# Designing a nanobody against ribosomal protein L26

The target is 60S ribosomal protein L26 from Cryptophyceae, possibly just one domain of it.

Target sequence: MKFSHQITRSKRKNRKKFSKSSSCERRRKMVSPLSKDLKIKYNVSSVPIRKEDEVQIIRGSFKGKRGKIVQCHRKNFHIFIDKIINAKTSKNSSYVPISPSNVIVTGINLNHDRKIFFSKKMSL

Starting nanobody, numbered sequentially along the chain: QVQLQESGGGLVQAGGSLRLSCAASGSSLKDAWAGWYRQAPGKQREFVAISVDDKRFYAGSVKGRFTISRDNAKNTVYLQMNSLEPEDTAVYYCNVDKGRKEYWGQGTQVTVSA

A model of the two together, with the target as the first chain:
Amino acid sequence: MKFSHQITRSKRKNRKKFSKSSSCERRRKMVSPLSKDLKIKYNVSSVPIRKEDEVQIIRGSFKGKRGKIVQCHRKNFHIFIDKIINAKTSKNSSYVPISPSNVIVTGINLNHDRKIFFSKKMSL
Amino acid sequence: QVQLQESGGGLVQAGGSLRLSCAASGSSLKDAWAGWYRQAPGKQREFVAISVDDKRFYAGSVKGRFTISRDNAKNTVYLQMNSLEPEDTAVYYCNVDKGRKEYWGQGTQVTVSA
């Protein structure tokens, strides 16, 4: 049941629910934990995933498999991983959509943008 | 192929100083993530100091006592360790990262006696 009276002091606070799906909120949901070795190296626990990151699947039918991220769909909160495909569908293989919460990052390319990201995190 | 040669470890009395060196060959340290990590017996490897571009970061336990520096002309990263304590006893490892390729040294033992 939607409560029109769930607002605290102002009905304008209802707009707060709409911001949950903003691009900032979607970007925050596109993070994955780092492997043990990477957590030690960068002194952070998780990282926003991106194309070309190497990951290992930790849940689901493909648990244990590794691969490189080929595409990120921020709208659907899915990633597609190289060689993780649905080979049993029709003639054309398609990538299996995987949630970022079901993978850990095992390899990253420490390019300029990534240096900036980790440097800011380490400025504790 | 990049190789890292660590040196400067050894035995020192508490309150003493050591300077660790990590000479890289096969690739330039310019723009690289370079740092020092340590592992005491029975413990996980831990962060000590990192040099990235013009920034330097230190673990809380060594801040003010240890100084990381680098000499790009000599392709070498240094860790000056002052006011050493027995708790600093560990194998110290050099780490260099140039994107998707990272390199670790073999480690150098630092032992601080009471």

All structures and changes in binding described here are computed predictions, and none has been measured.

## The CDR2 loop

What happens when R56G removes a long, positive side chain from the binder's CDR2? The starting design has no reliable modelled position on the target, so Arg56 has no known partner. The mutant is predicted to bind much more tightly and becomes the parent, the design on which further mutations are made. Gly56 itself makes no lasting contact, which suggests an indirect benefit. Glycine may let the loop bend more favorably, or losing a positive charge may ease the approach to a target rich in lysine and arginine.

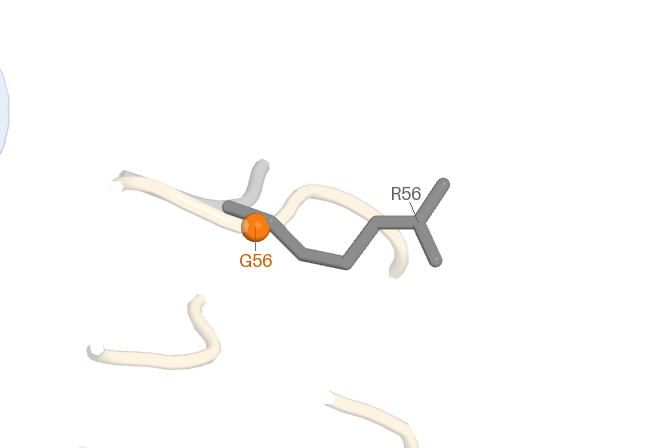
R56G with the old binder laid onto the new pose, the old side chain gray and the new residue orange; target residues, blue in these close-ups, are too distant to be drawn here. Each close-up shows one of several predicted models, with close polar atoms joined by dashes; only those that persist from model to model count as bonds in the text.

The binder's Val52 packs against Lys115 and Ile116 in a target helix, so what does one more carbon, through V52I, do there? Predicted binding is far weaker, and valine stays. The mutant no longer settles into a dependable position. Both residues are hydrophobic and branch near the backbone, so the likely problem is size: valine may already fill the available space.

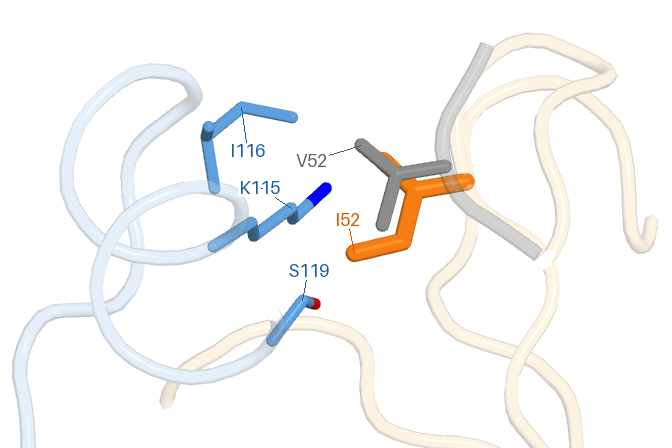
V52I beside target residues Lys115, Ile116 and Ser119.

Nearby, the binder's Ile50 only grazes the target's Ser119. How does I50L, which keeps the size but moves the branch point, compare? This mutant is predicted to bind much more weakly than the parent, and no convincing complex emerges. So light a contact hardly explains the loss. Isoleucine's shape may instead help support the binder's own surface.

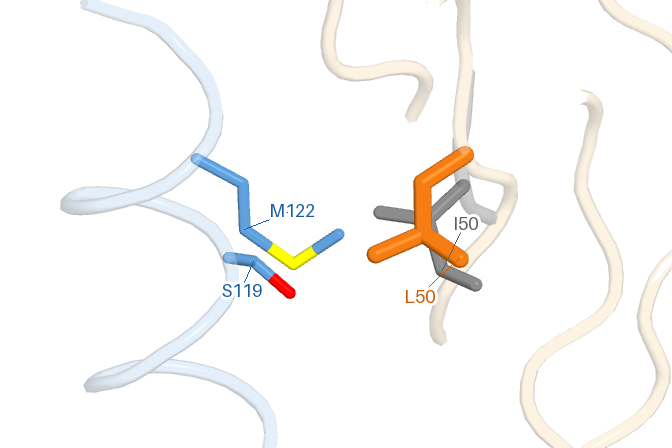
I50L with target residues Ser119 and Met122.

And if I50L comes together with G99R in CDR3? Ile50 again starts from its light touch on Ser119, while Gly99 forms a backbone-to-backbone hydrogen bond with the target's Leu110. The pair is expected to bind far more weakly, with no trustworthy placement, and is set aside. Since I50L causes a large loss alone, this says little about arginine at 99.

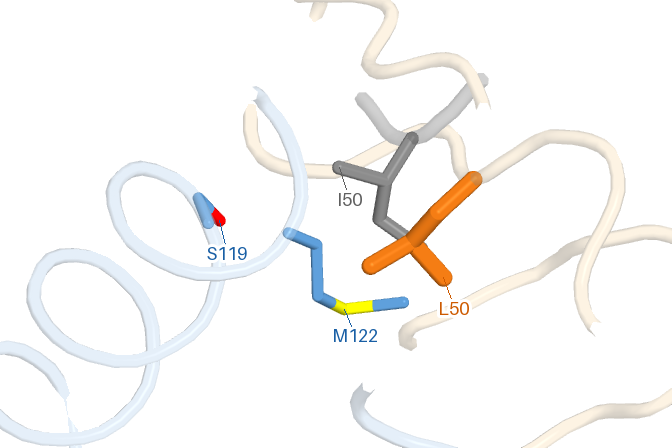
The I50L mutation of the double mutant, near target residues Ser119 and Met122.

## Around the edges of the interface

In the binder's CDR1, Asp31 uses its backbone to hydrogen-bond with the target's Lys115. Does lengthening the side chain with D31E matter? The mutant is predicted to bind about as tightly as the parent, which is retained. Glu31 makes the same bond, as one might expect when the contact runs through the backbone and the charge is unchanged.

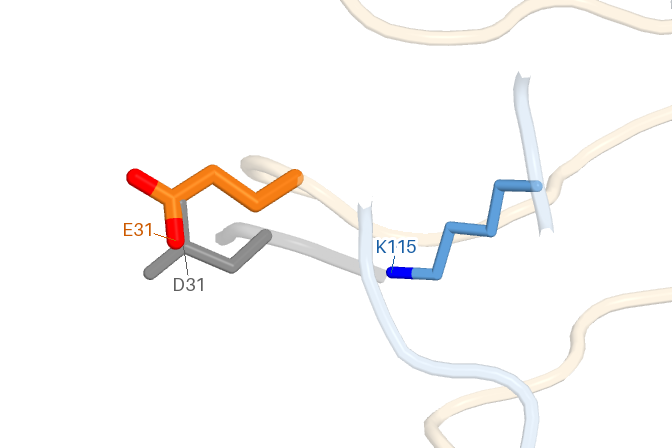
D31E next to the target's Lys115.

Glu102 in CDR3 packs against the target's Lys41 and forms a salt bridge with it. What follows when E102S puts a small, neutral side chain there? Binding is predicted to be weaker, so glutamate remains. Ser102 still hydrogen-bonds to Lys41. Elsewhere, the binder's Asp97 gains a hydrogen bond to Tyr42, and its Arg100 gains one to the Glu52 backbone plus a salt bridge with Glu54, while its Phe57 loses packing on Lys120. The gains apparently do not repay the lost charge pairing and packing.

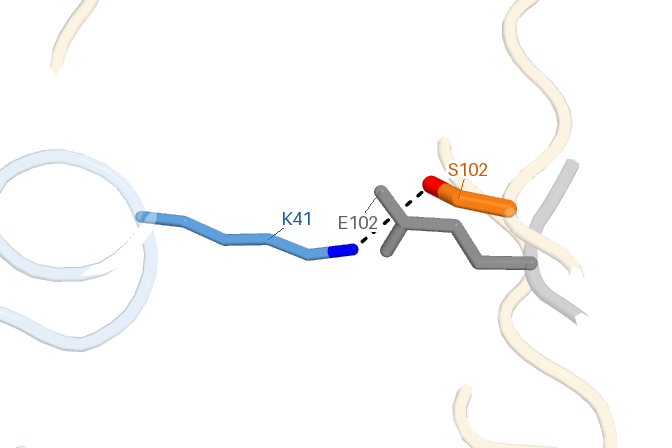
E102S next to the target's Lys41.

What is the effect of Y58F, which takes the hydroxyl off a binder tyrosine whose backbone hydrogen-bonds to the target's Ser123? Predicted binding is essentially unchanged, and the parent stands. Phe58 keeps both the backbone bond and the aromatic ring, so the hydroxyl appears to contribute little.

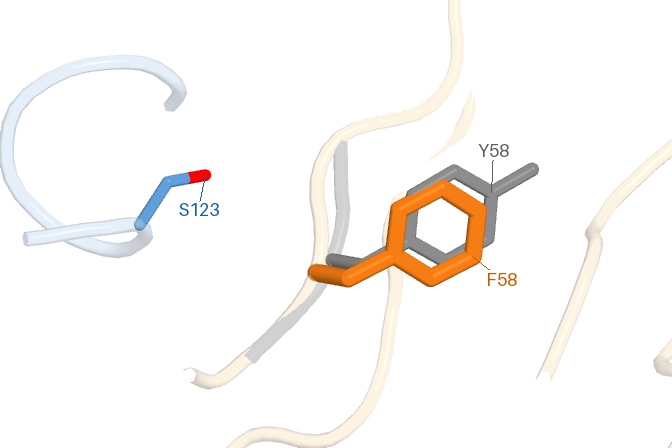
Y58F beside the target's Ser123.

Suppose E102P places a rigid proline where the binder's Glu102 packs and pairs with Lys41. How does that mutant fare? It is predicted to bind more weakly and is not kept. Pro102 packs on the target's Leu38 and Lys41, Asp97 gains a hydrogen bond to Tyr42, and Arg100 bonds to the Glu52 backbone and packs on Glu54. Serine and proline offer different contacts, yet both give up the salt bridge, which points to the negative charge as the useful feature.

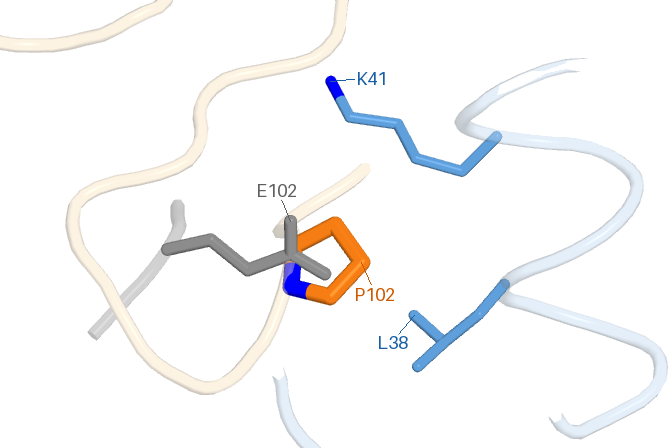
E102P with target residues Leu38 and Lys41.

## The central face, from CDR1 to CDR3

The binder's Phe57 lies against the target's Ser119 and Lys120, and its Asp97 forms a salt bridge with Lys41 while packing on Leu110. What comes of changing both, with F57R and D97L? The prediction is for much weaker binding, with no well-defined complex, and neither mutation is carried forward. Arginine could be repelled by Lys120, and leucine cannot pair with the charge of Lys41. Either could be responsible, and the double mutant does not separate them.

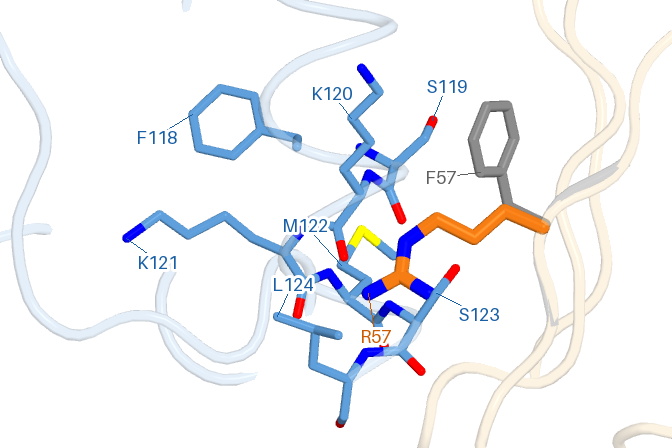
F57R, with the mutant laid onto the parent's pose, beside target residues Phe118 through Leu124.

Asn95, at the base of CDR3, just brushes the target's Lys41. What does a longer, charged side chain do in N95K? The mutant is predicted to bind far more weakly and is dropped. It has no reliable placement to inspect, but the added lysine plausibly crowds and repels Lys41, or competes for the binder's acidic residues that hold it.

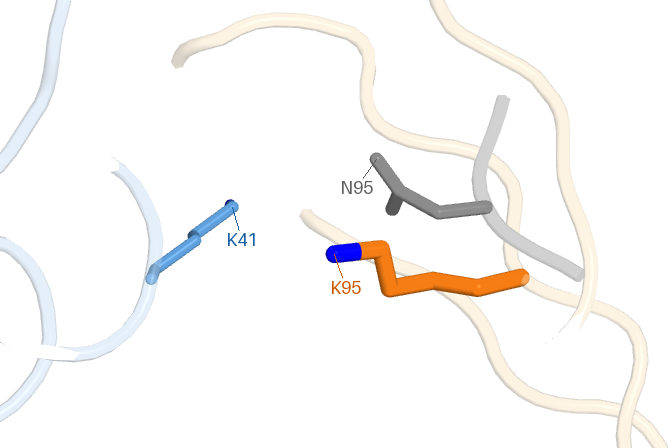
N95K near the target's Lys41.

Trp33 in CDR1 packs broadly on the target's Tyr42, Leu110, Lys115, Phe118 and Met122, whereas Lys98 in CDR3 has no steady partner. How does the binder respond when W33F shrinks the ring and K98D reverses the charge? It is predicted to bind more tightly, and this double mutant becomes the parent.

Phe33 keeps the old contacts except Met122, and Asp98 lightly touches the target's Ile108 and Leu110. The binder's Ile50 now packs on Met122, its Phe47 packs on Ser123, and its Asp53 forms a salt bridge with Lys115. In exchange, Asp31 loses its backbone bond to Lys115, and the framework's Tyr37 lets go of Lys41. A smaller ring may let the surfaces fit differently, and a more negative binder may suit this basic target, but neither mutation can be credited alone.

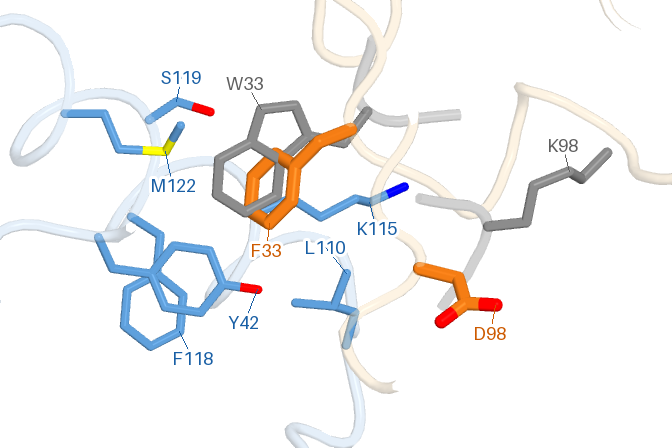
W33F and K98D, with target residues Tyr42, Leu110, Lys115, Phe118, Ser119 and Met122.

In this parent, Asp98 skims the target's Ile108 and Leu110, and Gly99 makes its backbone hydrogen bond with Ile108. What if D98L and G99V set hydrophobic side chains beside that loop? Much weaker binding is predicted, the complex becomes uncertain, and the parent is kept. Valine may restrict a backbone shape open to glycine, though the lost negative charge at 98 could also matter.

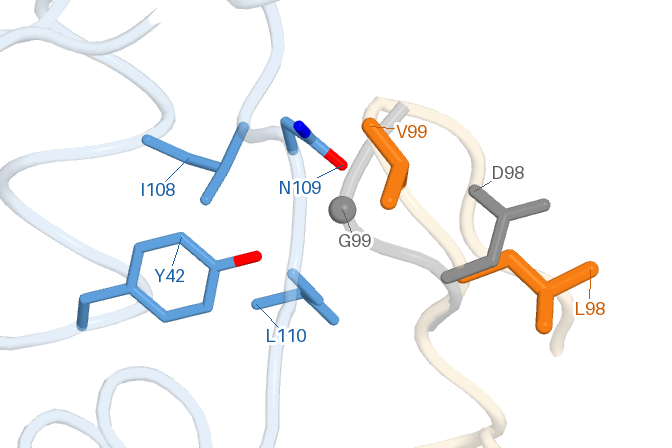
D98L and G99V, with the mutant laid onto the parent's pose, near target residues Tyr42, Ile108, Asn109 and Leu110.

## Where CDR2 meets the target helix

The ring of the binder's Phe57 now covers the target's Ile116, Ser119 and Lys120. What does F57N achieve with a small polar amide? This mutant is predicted to bind more weakly, so phenylalanine stays. The binder shifts on the target, and Asn57 hydrogen-bonds to the backbone of Ile40 and Lys41 instead. Val52 gains packing on Ser119, but Phe47 leaves Met122 and Ser123, and Asn95 loses a hydrogen bond to Lys41. The ring probably helps hold the binder in register along the helix.

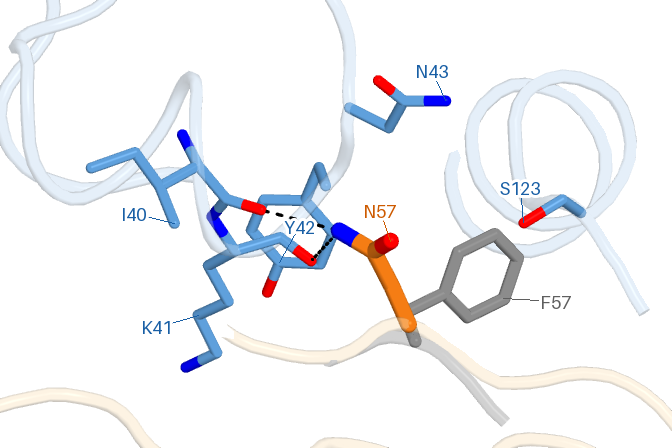
F57N, with the old binder laid onto the new pose, and target residues Ile40, Lys41, Tyr42, Asn43 and Ser123.

With Phe33 and Asp98 in place, the binder's Val52 still packs on Lys115 and Ile116. How does V52I behave in this setting? Once again the mutant is predicted to bind much more weakly and is not adopted. This time a complex can be examined: Ile52 touches Lys115 but no longer Ile116. The larger side chain makes less contact, which supports the idea that it fits the space poorly.

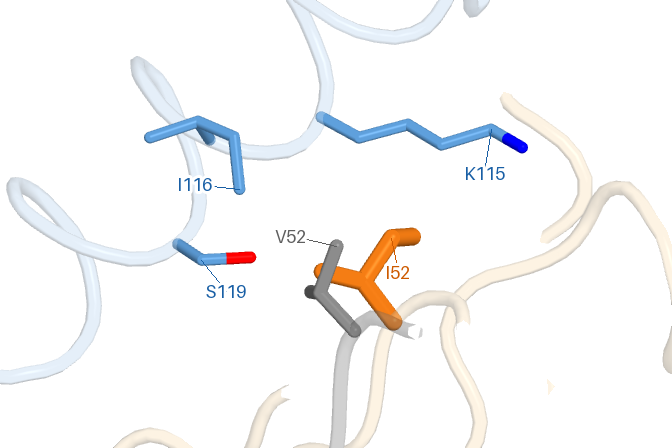
V52I in the newer parent, beside target residues Lys115, Ile116 and Ser119.

## The CDR3 turn

What happens when G99D, on its own, puts an acidic side chain on the binder glycine that bonds to the backbone of Ile108? Predicted binding weakens, and the parent is unchanged. Asp99 holds no steady contact. The binder regains Asp31's backbone bond to Lys115 and Tyr37's contacts with Lys41, but loses Phe47 on Ser123, the Asp53 salt bridge with Lys115, and Asp97's packing on Lys41. Added negative charge evidently does not help everywhere, and here it may disturb the turn.

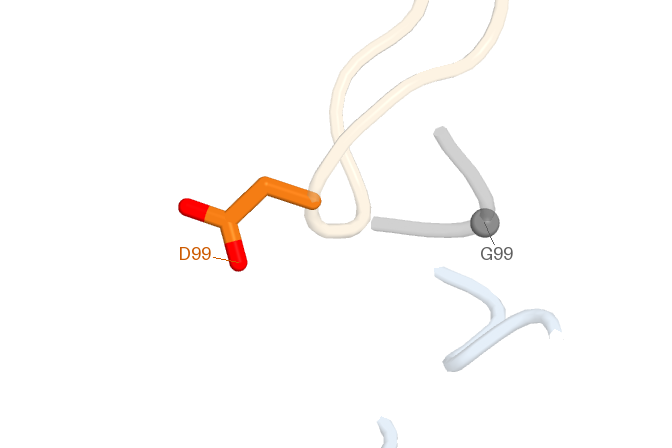
G99D, with the old binder laid onto the new pose and no target residue near enough to be drawn.

Serine is smaller and uncharged, so how does G99S compare at the same backbone contact with Ile108? The mutant is predicted to bind far more weakly than the parent, finds no dependable position, and is discarded. Every mutant that replaces Gly99 has lost ground, suggesting that the turn needs glycine's flexibility or its lack of bulk. The contacts do not explain why serine costs more than aspartate.

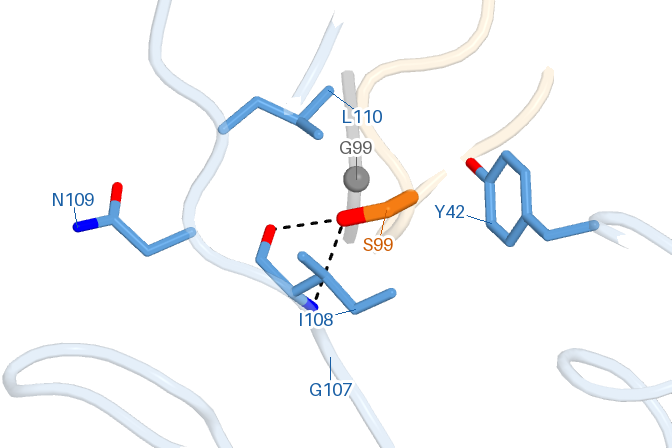
G99S with target residues Tyr42, Gly107, Ile108, Asn109 and Leu110.

## The flanks of CDR2 and CDR1

The binder's Tyr58 now makes only glancing contact with the target's Ser123. What does Y58E do by trading its ring for a charge? Binding is predicted to be much weaker, and tyrosine is kept. Glu58 touches Ser123 just as lightly, so that contact offers no explanation. Because phenylalanine was tolerated in the earlier parent, the ring may matter for the binder's own structure.

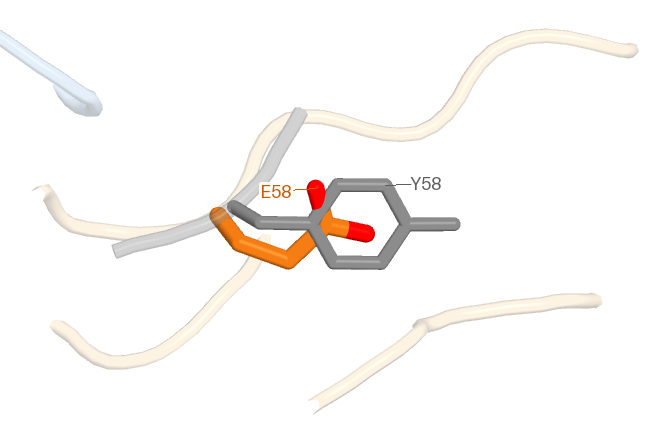
Y58E, with no target residue close enough to be drawn.

Leu29 in CDR1 has no lasting contact with the target. What results from moving its branch point with L29I? The mutant is predicted to bind more tightly and becomes the parent. Ile29 also stays clear of the target, but the binder's nearby Asp31 gains a salt bridge with Lys115. The change probably adjusts how CDR1 packs, turning the aspartate toward that lysine.

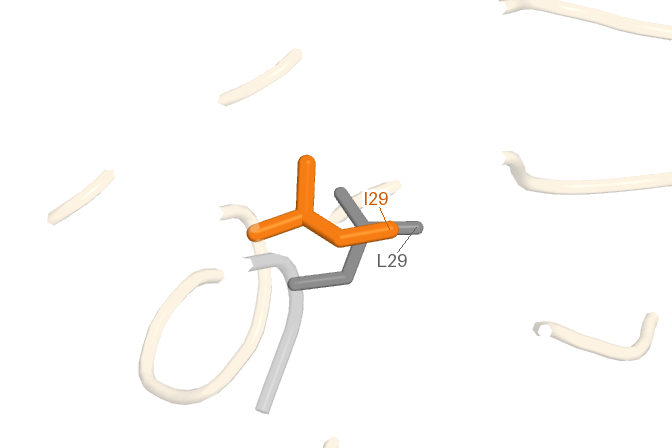
L29I, with no target residue within drawing range.

## What this target wants from a binder

The best design carries L29I, W33F, R56G and K98D. It is predicted to bind much more tightly than the starting nanobody, and its interface is modelled with confidence.

Final sequence: QVQLQESGGGLVQAGGSLRLSCAASGSSIKDAFAGWYRQAPGKQREFVAISVDDKGFYAGSVKGRFTISRDNAKNTVYLQMNSLEPEDTAVYYCNVDDGRKEYWGQGTQVTVSA

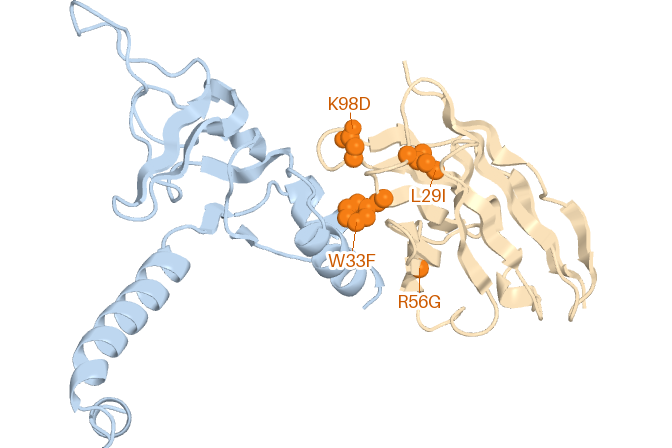
The whole final complex, with the target pale blue, the binder pale orange and the side chains that differ from the start as orange spheres.

The predictions favor acidic side chains aimed at the target's Lys41 and Lys115. The binder's Asp97 and Glu102 pair with Lys41, helped by a hydrogen bond from Asn95, while Asp31 and Asp53 pair with Lys115. Between these lysines, the binder's Phe33 packs on Tyr42, Leu110, Lys115 and Met122, a position favored as phenylalanine when introduced alongside Asp98.

Along the target helix, the models prefer hydrophobic side chains of particular shapes: Phe47 and Ile50 on Met122, a compact Val52 on Lys115, and the ring of Phe57 across Ile116, Ser119 and Lys120. They favor glycine at binder position 99, whose backbone bonds to Ile108. Residues with little or no contact count too, with isoleucine preferred at 29, glycine at 56 and an aromatic ring at 58.

The predictions argue against lysine at binder position 95, removing the charge at 102, replacing the rings at 57 or 58 with polar groups, and adding a side chain at 99. Even conservative swaps, leucine at 50 or isoleucine at 52, are expected to weaken binding sharply.